# Tuning a nanobody against ThiS

The target is the thiamine biosynthesis protein ThiS from Cyanobacteriota: MKETMTVKVNGELKTCSSGLKLPQFLQAQGLNSRLIAIEYNGEILHHQFWETTEIQPGDILEIVTIVGGG

The starting binder is a nanobody of 118 residues: QWQLVESGGGLVQAGGSLRLSCTASGFTYLIFKMGWYRQTAGNEREWVAFITRGGKTVYADSVKGRFTISRDNAKNTVYLQMNSLKPEDTAVYYCATRTAPPSPTTSWGQGTPVTVSS

Computed backbone of the complex, before any changes:
């Protein structure tokens, strides 16, 4: 039984707990979900789908910080 | 009715090469990534390599530099070029897909066996 898995985040392999949904994964990475956009396996993943998306081994994520002019 | 059709497995001497292919058809949702897992006798499946529609790739550390994944999006086909094969690479190789929301799923092929003799 595997308790951890590996995913690629912004070009780097990261280890995380198995079975996380995207919001829990982001929290574990210390990221504020209100300030980011996510490309999940090559496609923009709209926020409404985050809670139903379970992270899988070998997933490729690009996380982009949304920066406003203040 | 979706299908994943793998081919290219077989018996090869250590140091040799094989090229696996997998063609996806019949999926009603967009396939976000395709790639390969492998499983040795008595062990859990382990991921090997994945490629996205846009060509981004990821490789397990054990195969980096030896395996290359590529994709023909027009044919919904991925290829795994396996070079410098080692006896440790002996496994059944499974094509796998991950589909788009709202209900992303992982689907598996039947597997294609690869045996690397020493």
């Amino acid at each position: 039984m595997k308790e951890t898995m590996t995913v690629k985040v912004n070009g780097e392999l990261k280890t995380c707990s198995s079975g996380l949904k995207l919001p829990q994964f982001l929290q574990a990475q210390g990221l504020n979900s209100r300030l980011i956009a996510i490309e999940y396996n090559g496609e923009i993943l709209h926020h409404q789908f985050w809670e139903t998306t379970e992270i899988q081994p070998g997933d490729i994520l690009e996380i982009v910080t949304i920066v406003g002019g203040g | 009715q979706w299908q994943l059709v793998e081919s290219g497995g077989g018996l090869v001497q250590a140091g040799g090469s094989l090229r696996l292919s997998c063609t996806a058809s019949g999926f009603t949702y967009l396939i976000f990534k395709m790639g390969w897992y492998r499983q040795t006798a008595g062990n859990e499946r382990e991921w090997v390599a994945f490629i996205t529609r846009g060509g981004k790739t990821v490789y397990a550390d054990s195969v980096k530099g030896r395996f290359t994944i590529s994709r023909d999006n027009a044919k919904n086909t991925v290829y795994l070029q396996m070079n410098s094969l080692k006896p440790e690479d002996t496994a059944v190789y499974y094509c796998a897909t991950r589909t788009a929301p709202p209900s992303p799923t992982t689907s598996w092929g039947q597997g294609t066996p690869v045996t690397v003799s020493s």

The site on ThiS is mostly strands and loops, including the stretch from Glu39 to Leu45, the loop from Gln56 to Ile60, and a strand carrying Thr6 and Lys8. The nanobody meets it with its three binding loops, CDR1 to CDR3, and part of its framework. Numbering is sequential along each chain and follows no antibody scheme.

Every structure and every change in binding described here comes from computation, with nothing measured. Each step mutates the best design so far, called the reference, and is compared with it.

## Step 1: Positions 57 and 102

Problem: What happens with isoleucine in place of Thr57 in CDR2 and alanine in place of Pro102 in CDR3?

Solution: Computed binding goes down sharply, and the start remains the reference. There, Thr57 makes a backbone hydrogen bond to target Lys8, while Pro102 rests against target Phe49 and makes a backbone hydrogen bond to target Thr52. The variant cannot be placed reliably, and neither mutation can be blamed alone.

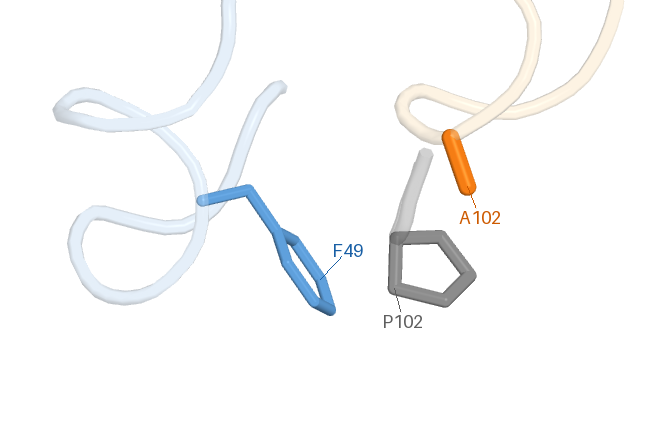
Alanine (orange) in place of Pro102 (gray), overlaid on the earlier pose beside target Phe49 (blue). The close-ups each come from a single predicted structure, whose polar contacts are dashed; only those that persist from model to model count as bonds in the text.

## Step 2: Position 33

Problem: How does serine fare in place of Lys33 in CDR1?

Solution: Predicted affinity decreases, so lysine stays. Lys33 forms a salt bridge with target Asp59, lies against target Asn41 and bonds to the backbone of target Gly58. The variant's pose is uncertain, but a short, neutral serine cannot supply that charge pairing.

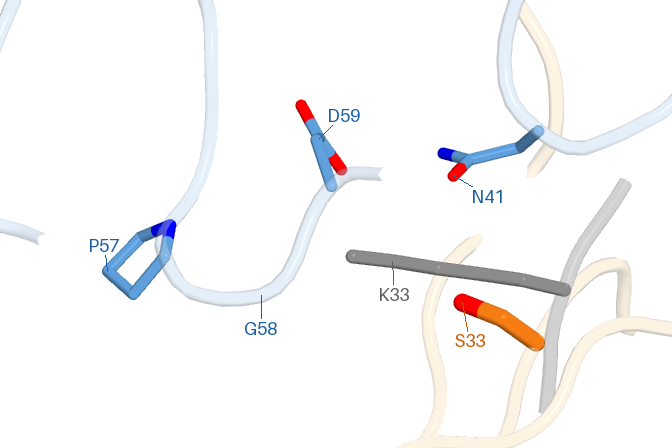
Serine in place of Lys33, with target Asn41, Gly58 and Asp59.

## Step 3: Position 32

Problem: What does valine do in place of Phe32 in CDR1?

Solution: Predicted binding is improved, and this becomes the reference. Valine keeps the ring's contacts with target Asn41 and Glu43 but gives up target Tyr40. Elsewhere, binder Trp47 gains a hydrogen bond to target Thr6. A smaller side chain may let the surfaces settle together more comfortably.

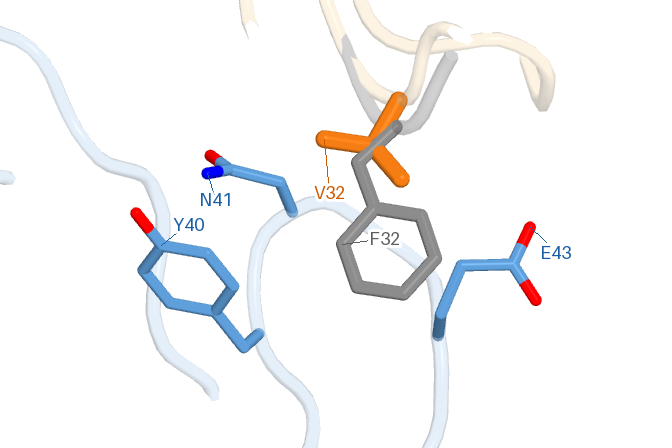
Valine in place of Phe32, with target Tyr40, Asn41 and Glu43.

## Step 4: Position 33

Problem: What follows from arginine in place of Lys33?

Solution: Predicted binding is essentially unchanged, and lysine is retained. Arginine keeps the salt bridge to target Asp59, trading hydrogen bonds to the backbone of target Pro57 and Gly58 for bonding to target Asn41. The shared positive charge probably matters most.

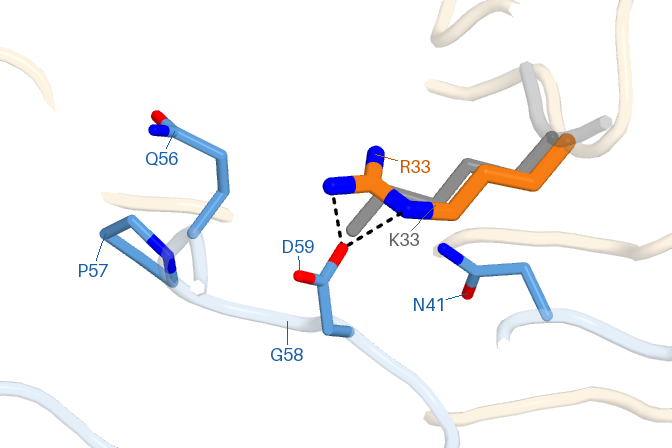
Arginine in place of Lys33, with target Asn41 and Gln56 through Asp59.

## Step 5: Positions 54 and 57

Problem: How does CDR2 respond to arginine in place of Gly54 together with tryptophan in place of Thr57?

Solution: Computed binding goes up, and both mutations join the reference. Gly54 has no consistent partner, whereas Arg54 hydrogen-bonds to the backbone of target Gly42. Trp57 keeps threonine's backbone bond to target Lys8. Because the mutations arrive together, the gain belongs to the pair.

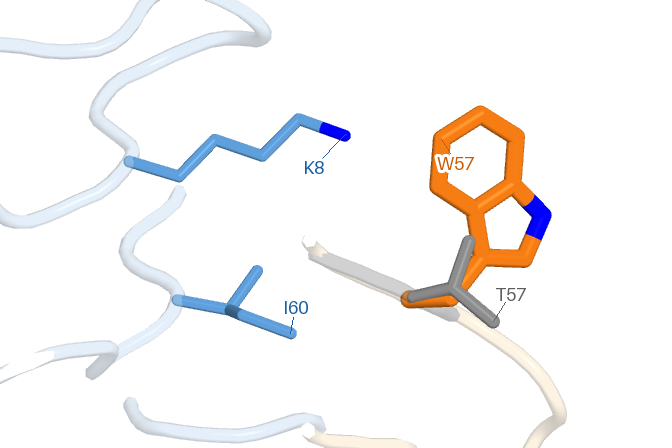
Tryptophan in place of Thr57, with target Lys8 and Ile60.

## Step 6: Position 33

Problem: With CDR2 altered, what does arginine in place of Lys33 do now?

Solution: Predicted affinity again holds steady, and the reference stands. Both side chains touch target Asn41, bond to the backbone of target Pro57 and pair with target Asp59, so they appear interchangeable.

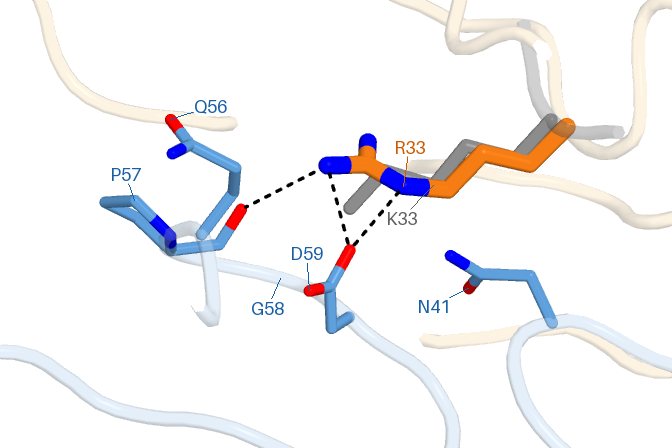
Arginine in place of Lys33, with target Asn41, Pro57 and Asp59.

## Step 7: Position 53

Problem: What is the effect of isoleucine in place of Arg53 in CDR2?

Solution: Predicted affinity decreases greatly, so arginine stays. Its salt bridge with target Glu43 gives way to simple packing against target Gly42. A hydrocarbon side chain offers the acid no partner, which likely explains much of the loss.

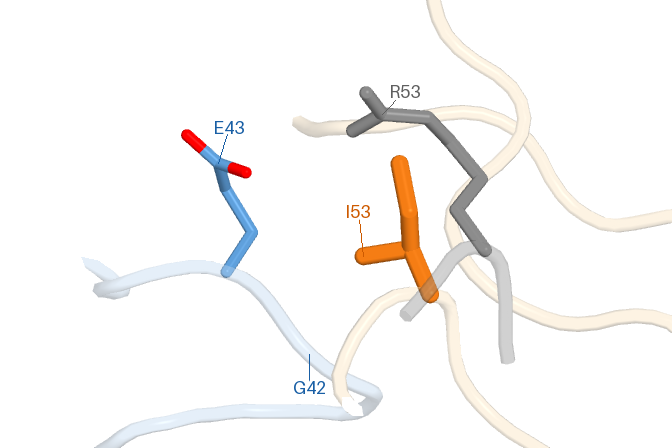
Isoleucine in place of Arg53, with target Gly42 and Glu43.

## Step 8: Position 58

Problem: How does isoleucine fare in place of Val58 in CDR2?

Solution: Computed binding stays about level, and valine is kept. Valine sits against target Lys8, Gly58 and Ile60, and isoleucine also reaches target Val7 and Leu13. Meanwhile, binder Glu44 loses touch with target Met1 and Lys2, so gains and losses may cancel.

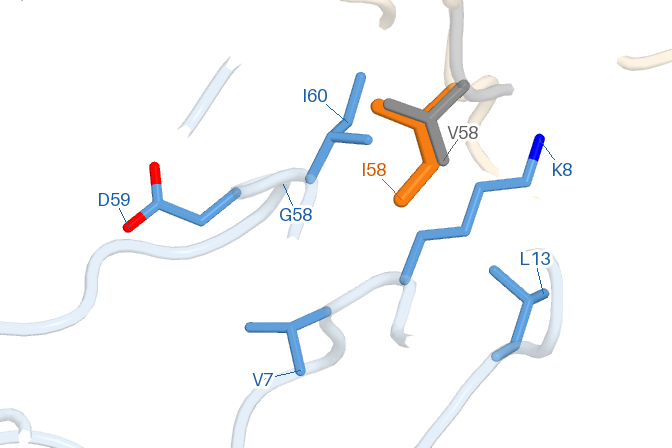
Isoleucine in place of Val58, with target Val7, Lys8, Leu13, Gly58 and Ile60.

## Step 9: Positions 50 and 58

Problem: What comes of glutamine in place of Phe50 and glutamate in place of Val58, both in CDR2?

Solution: Predicted binding is strongly reduced, and neither is kept. Both original residues lean on target Gly58, and the variant has no dependable pose. Polar groups may spoil that packing, and glutamate may repel target Asp59, but the mutations' effects cannot be separated.

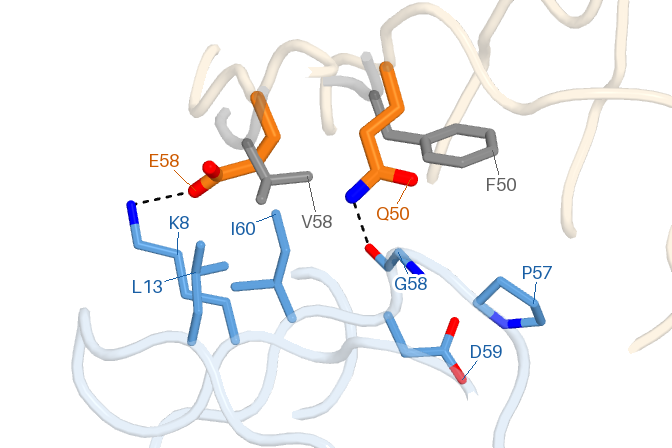
Glutamine in place of Phe50 and glutamate in place of Val58, with target Lys8 and Pro57 through Ile60.

## Step 10: Position 98

Problem: What happens with lysine in place of Arg98 in CDR3?

Solution: Computed binding goes down, leaving the reference as it is. Arginine hydrogen-bonds to target Tyr40 and the backbone of target Glu54 while lying against target Gln56. Lysine only grazes target Tyr40, Asn41 and Asp59. Charge alone seems insufficient without arginine's reach and broad hydrogen-bonding tip.

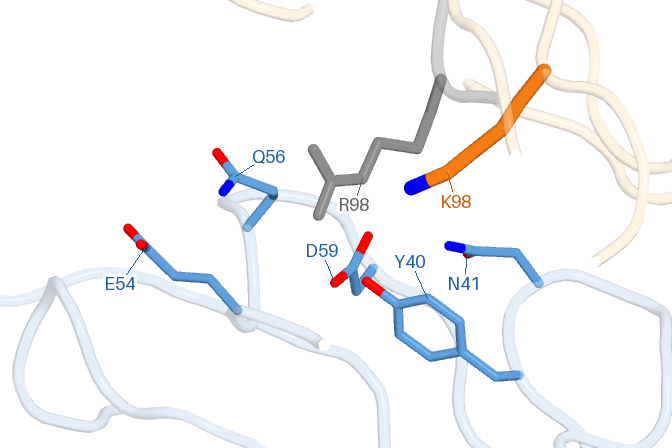
Lysine in place of Arg98, with target Tyr40, Asn41, Glu54, Gln56 and Asp59.

## Step 11: Position 102

Problem: What does tyrosine do in place of Pro102?

Solution: Predicted affinity decreases, and proline stays. Tyrosine settles against target Tyr40 and Thr53, abandoning proline's contacts with target Phe49 and Thr52. Proline's rigid ring may hold CDR3 in a shape that suits this surface.

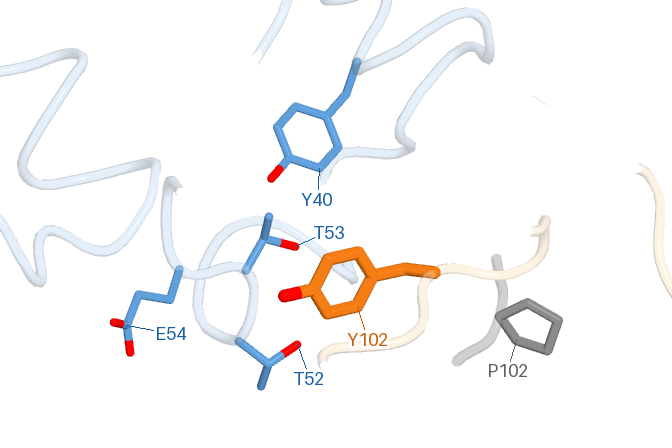
Tyrosine in place of Pro102, with the old binder overlaid on the new pose beside target Tyr40, Thr52 and Thr53.

## Step 12: Position 58

Problem: What is the effect of methionine in place of Val58?

Solution: Computed binding goes down steeply, so valine remains. No trustworthy pose emerges to show what replaces its contacts with target Lys8, Gly58 and Ile60. Since isoleucine is tolerated, this spot may prefer a compact, branched side chain to a long, flexible one.

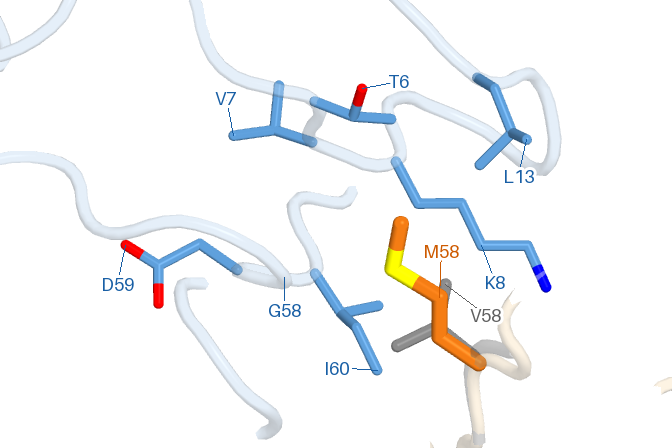
Methionine in place of Val58, with target Lys8, Leu13, Gly58 and Ile60.

## Step 13: Position 33

Problem: How does glutamine fare in place of Lys33?

Solution: Predicted binding is greatly reduced, and the mutation is dropped. Glutamine hydrogen-bonds to target Asn41 and the backbone of target Gly58, but lacks lysine's salt bridge to target Asp59. Binder Arg98 picks up that acid, apparently without making up the difference.

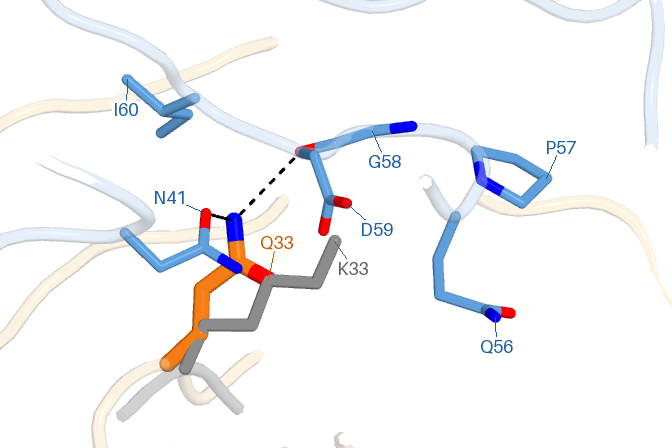
Glutamine in place of Lys33, with target Asn41, Gly58 and Asp59.

## Step 14: Position 98

Problem: What follows from glutamine in place of Arg98?

Solution: Predicted affinity decreases, so arginine is retained. Glutamine bonds to target Asn41 but loses the contacts with target Tyr40, Glu54 and Gln56. Like lysine, it seems unable to span the groups that arginine connects.

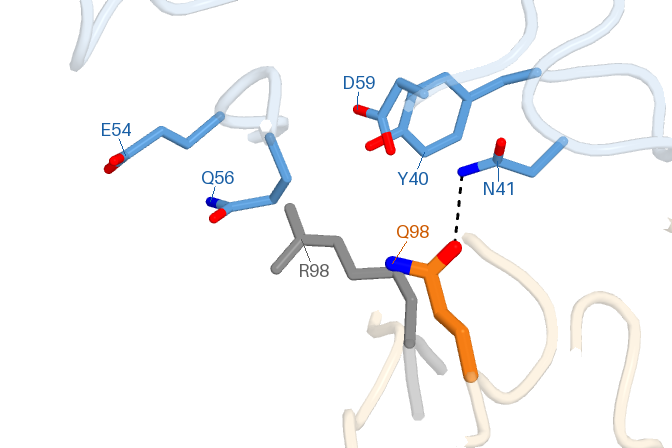
Glutamine in place of Arg98, with target Tyr40, Asn41, Glu54 and Gln56.

## Step 15: Position 33

Problem: What happens with tyrosine in place of Lys33?

Solution: Computed binding goes down by a wide margin, and lysine stays. Tyrosine lies against target Asn41 and Ile60 and bonds to the backbone of target Gly58, while target Asp59 again pairs with binder Arg98. As with serine and glutamine, the missing charge is the likely cause.

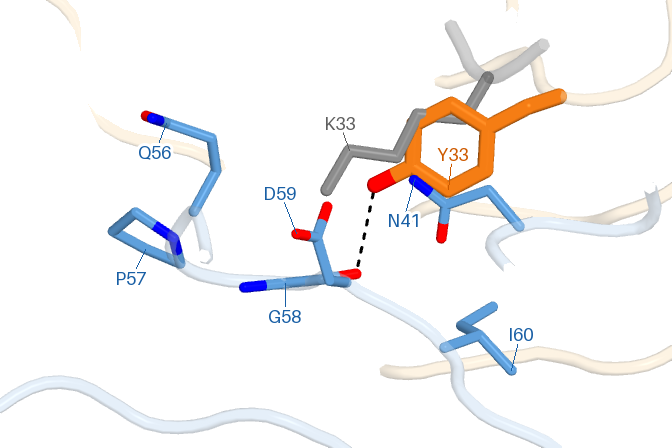
Tyrosine in place of Lys33, with target Asn41, Gly58, Asp59 and Ile60.

## Step 16: Position 54

Problem: What does tyrosine do in place of Arg54?

Solution: Predicted binding is about unchanged, and the reference stands. Arginine's hydrogen bond to the backbone of target Gly42 becomes a packing contact with the same residue, suggesting that the bond is dispensable.

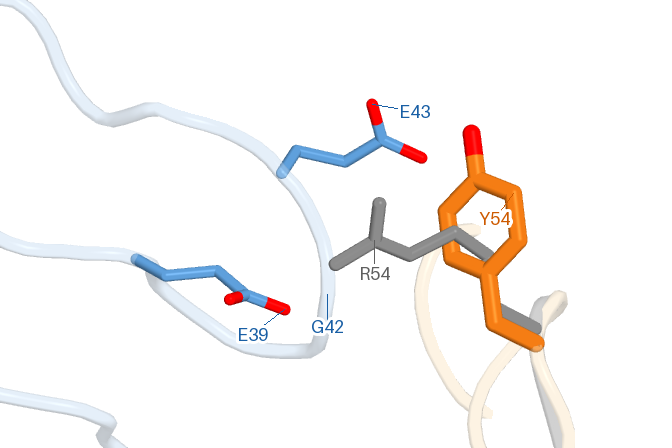
Tyrosine in place of Arg54, with target Glu39, Gly42 and Glu43.

## Step 17: Position 54

Problem: How does glutamate fare in place of Arg54?

Solution: Predicted affinity hardly moves, and arginine is kept. Glutamate touches target Gly42 without the hydrogen bond and sits near the like charges of target Glu39 and Glu43. The contacts do not explain why this is tolerated. The gain in step 5 seems not to require arginine, though it could reflect either Trp57 or the removal of glycine.

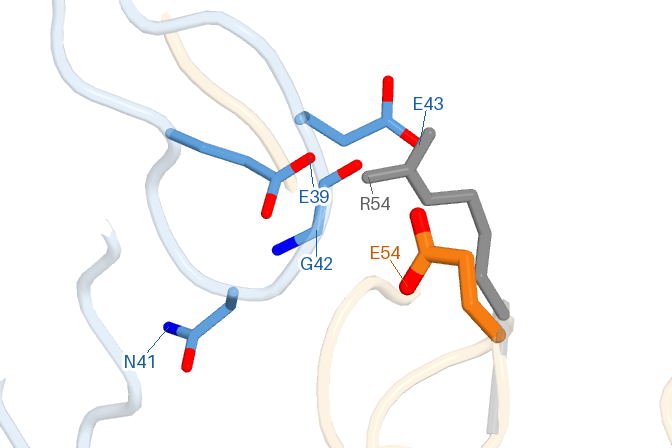
Glutamate in place of Arg54, with target Glu39, Gly42 and Glu43.

## Step 18: Position 32

Problem: What is the effect of alanine in place of Val32?

Solution: Predicted affinity increases, making this the reference. Alanine keeps valine's contact with target Asn41 but releases target Glu43, which binder Ala100 and Pro101 now touch. Pro101 also exchanges target Phe49 for target Tyr40. Less bulk in CDR1 plausibly makes room for CDR3.

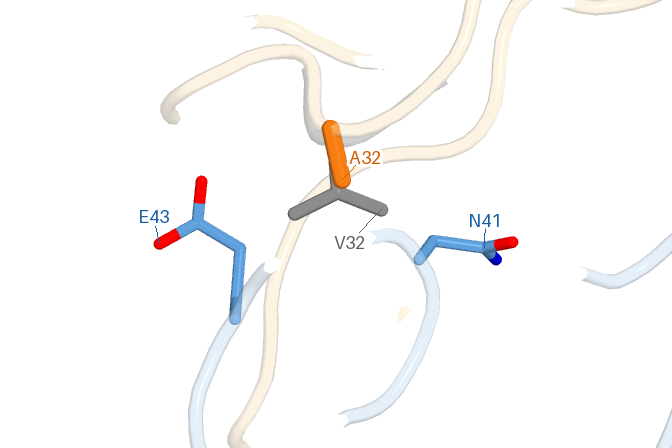
Alanine in place of Val32, with target Asn41 and Glu43.

## What ThiS wants from a binder

The best design of the series comes from step 18: QWQLVESGGGLVQAGGSLRLSCTASGFTYLIAKMGWYRQTAGNEREWVAFITRRGKWVYADSVKGRFTISRDNAKNTVYLQMNSLKPEDTAVYYCATRTAPPSPTTSWGQGTPVTVSS

It carries alanine in place of Phe32, arginine in place of Gly54 and tryptophan in place of Thr57. Its predicted binding is greatly improved over the start, and its interface is modelled with confidence.

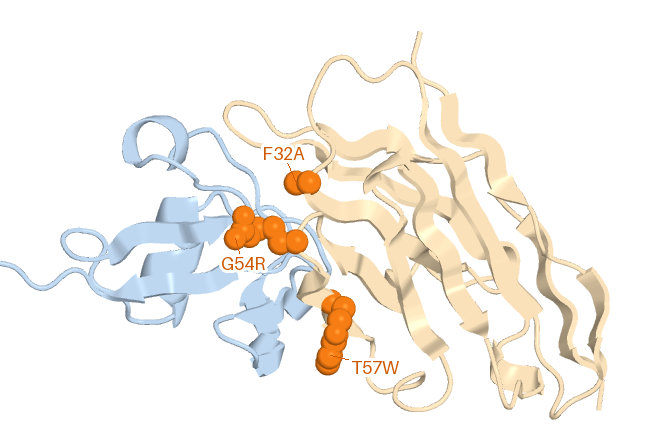
The whole final complex, with the target pale blue, the binder pale orange and side chains that differ from the start as orange spheres.

The predictions favor positive charges facing the target's acids: lysine or arginine at binder position 33 for target Asp59, and arginine at 53 for target Glu43. At binder position 98 they favor arginine specifically, which links target Tyr40 to the backbone of target Glu54.

For shape, they favor a small residue at binder position 32, valine or isoleucine at 58 against target Lys8 and Ile60, and proline at 102 against target Phe49. Binder position 54 accepts positive, negative and aromatic side chains. Phe50 and Trp57 are reasonable to keep, although neither position is tested alone.

The binder choices to avoid, by these predictions, are bulk at 32, neutral residues at 33, isoleucine at 53, methionine at 58, polar replacements at 50 and 58 together, lysine or glutamine at 98, and tyrosine at 102.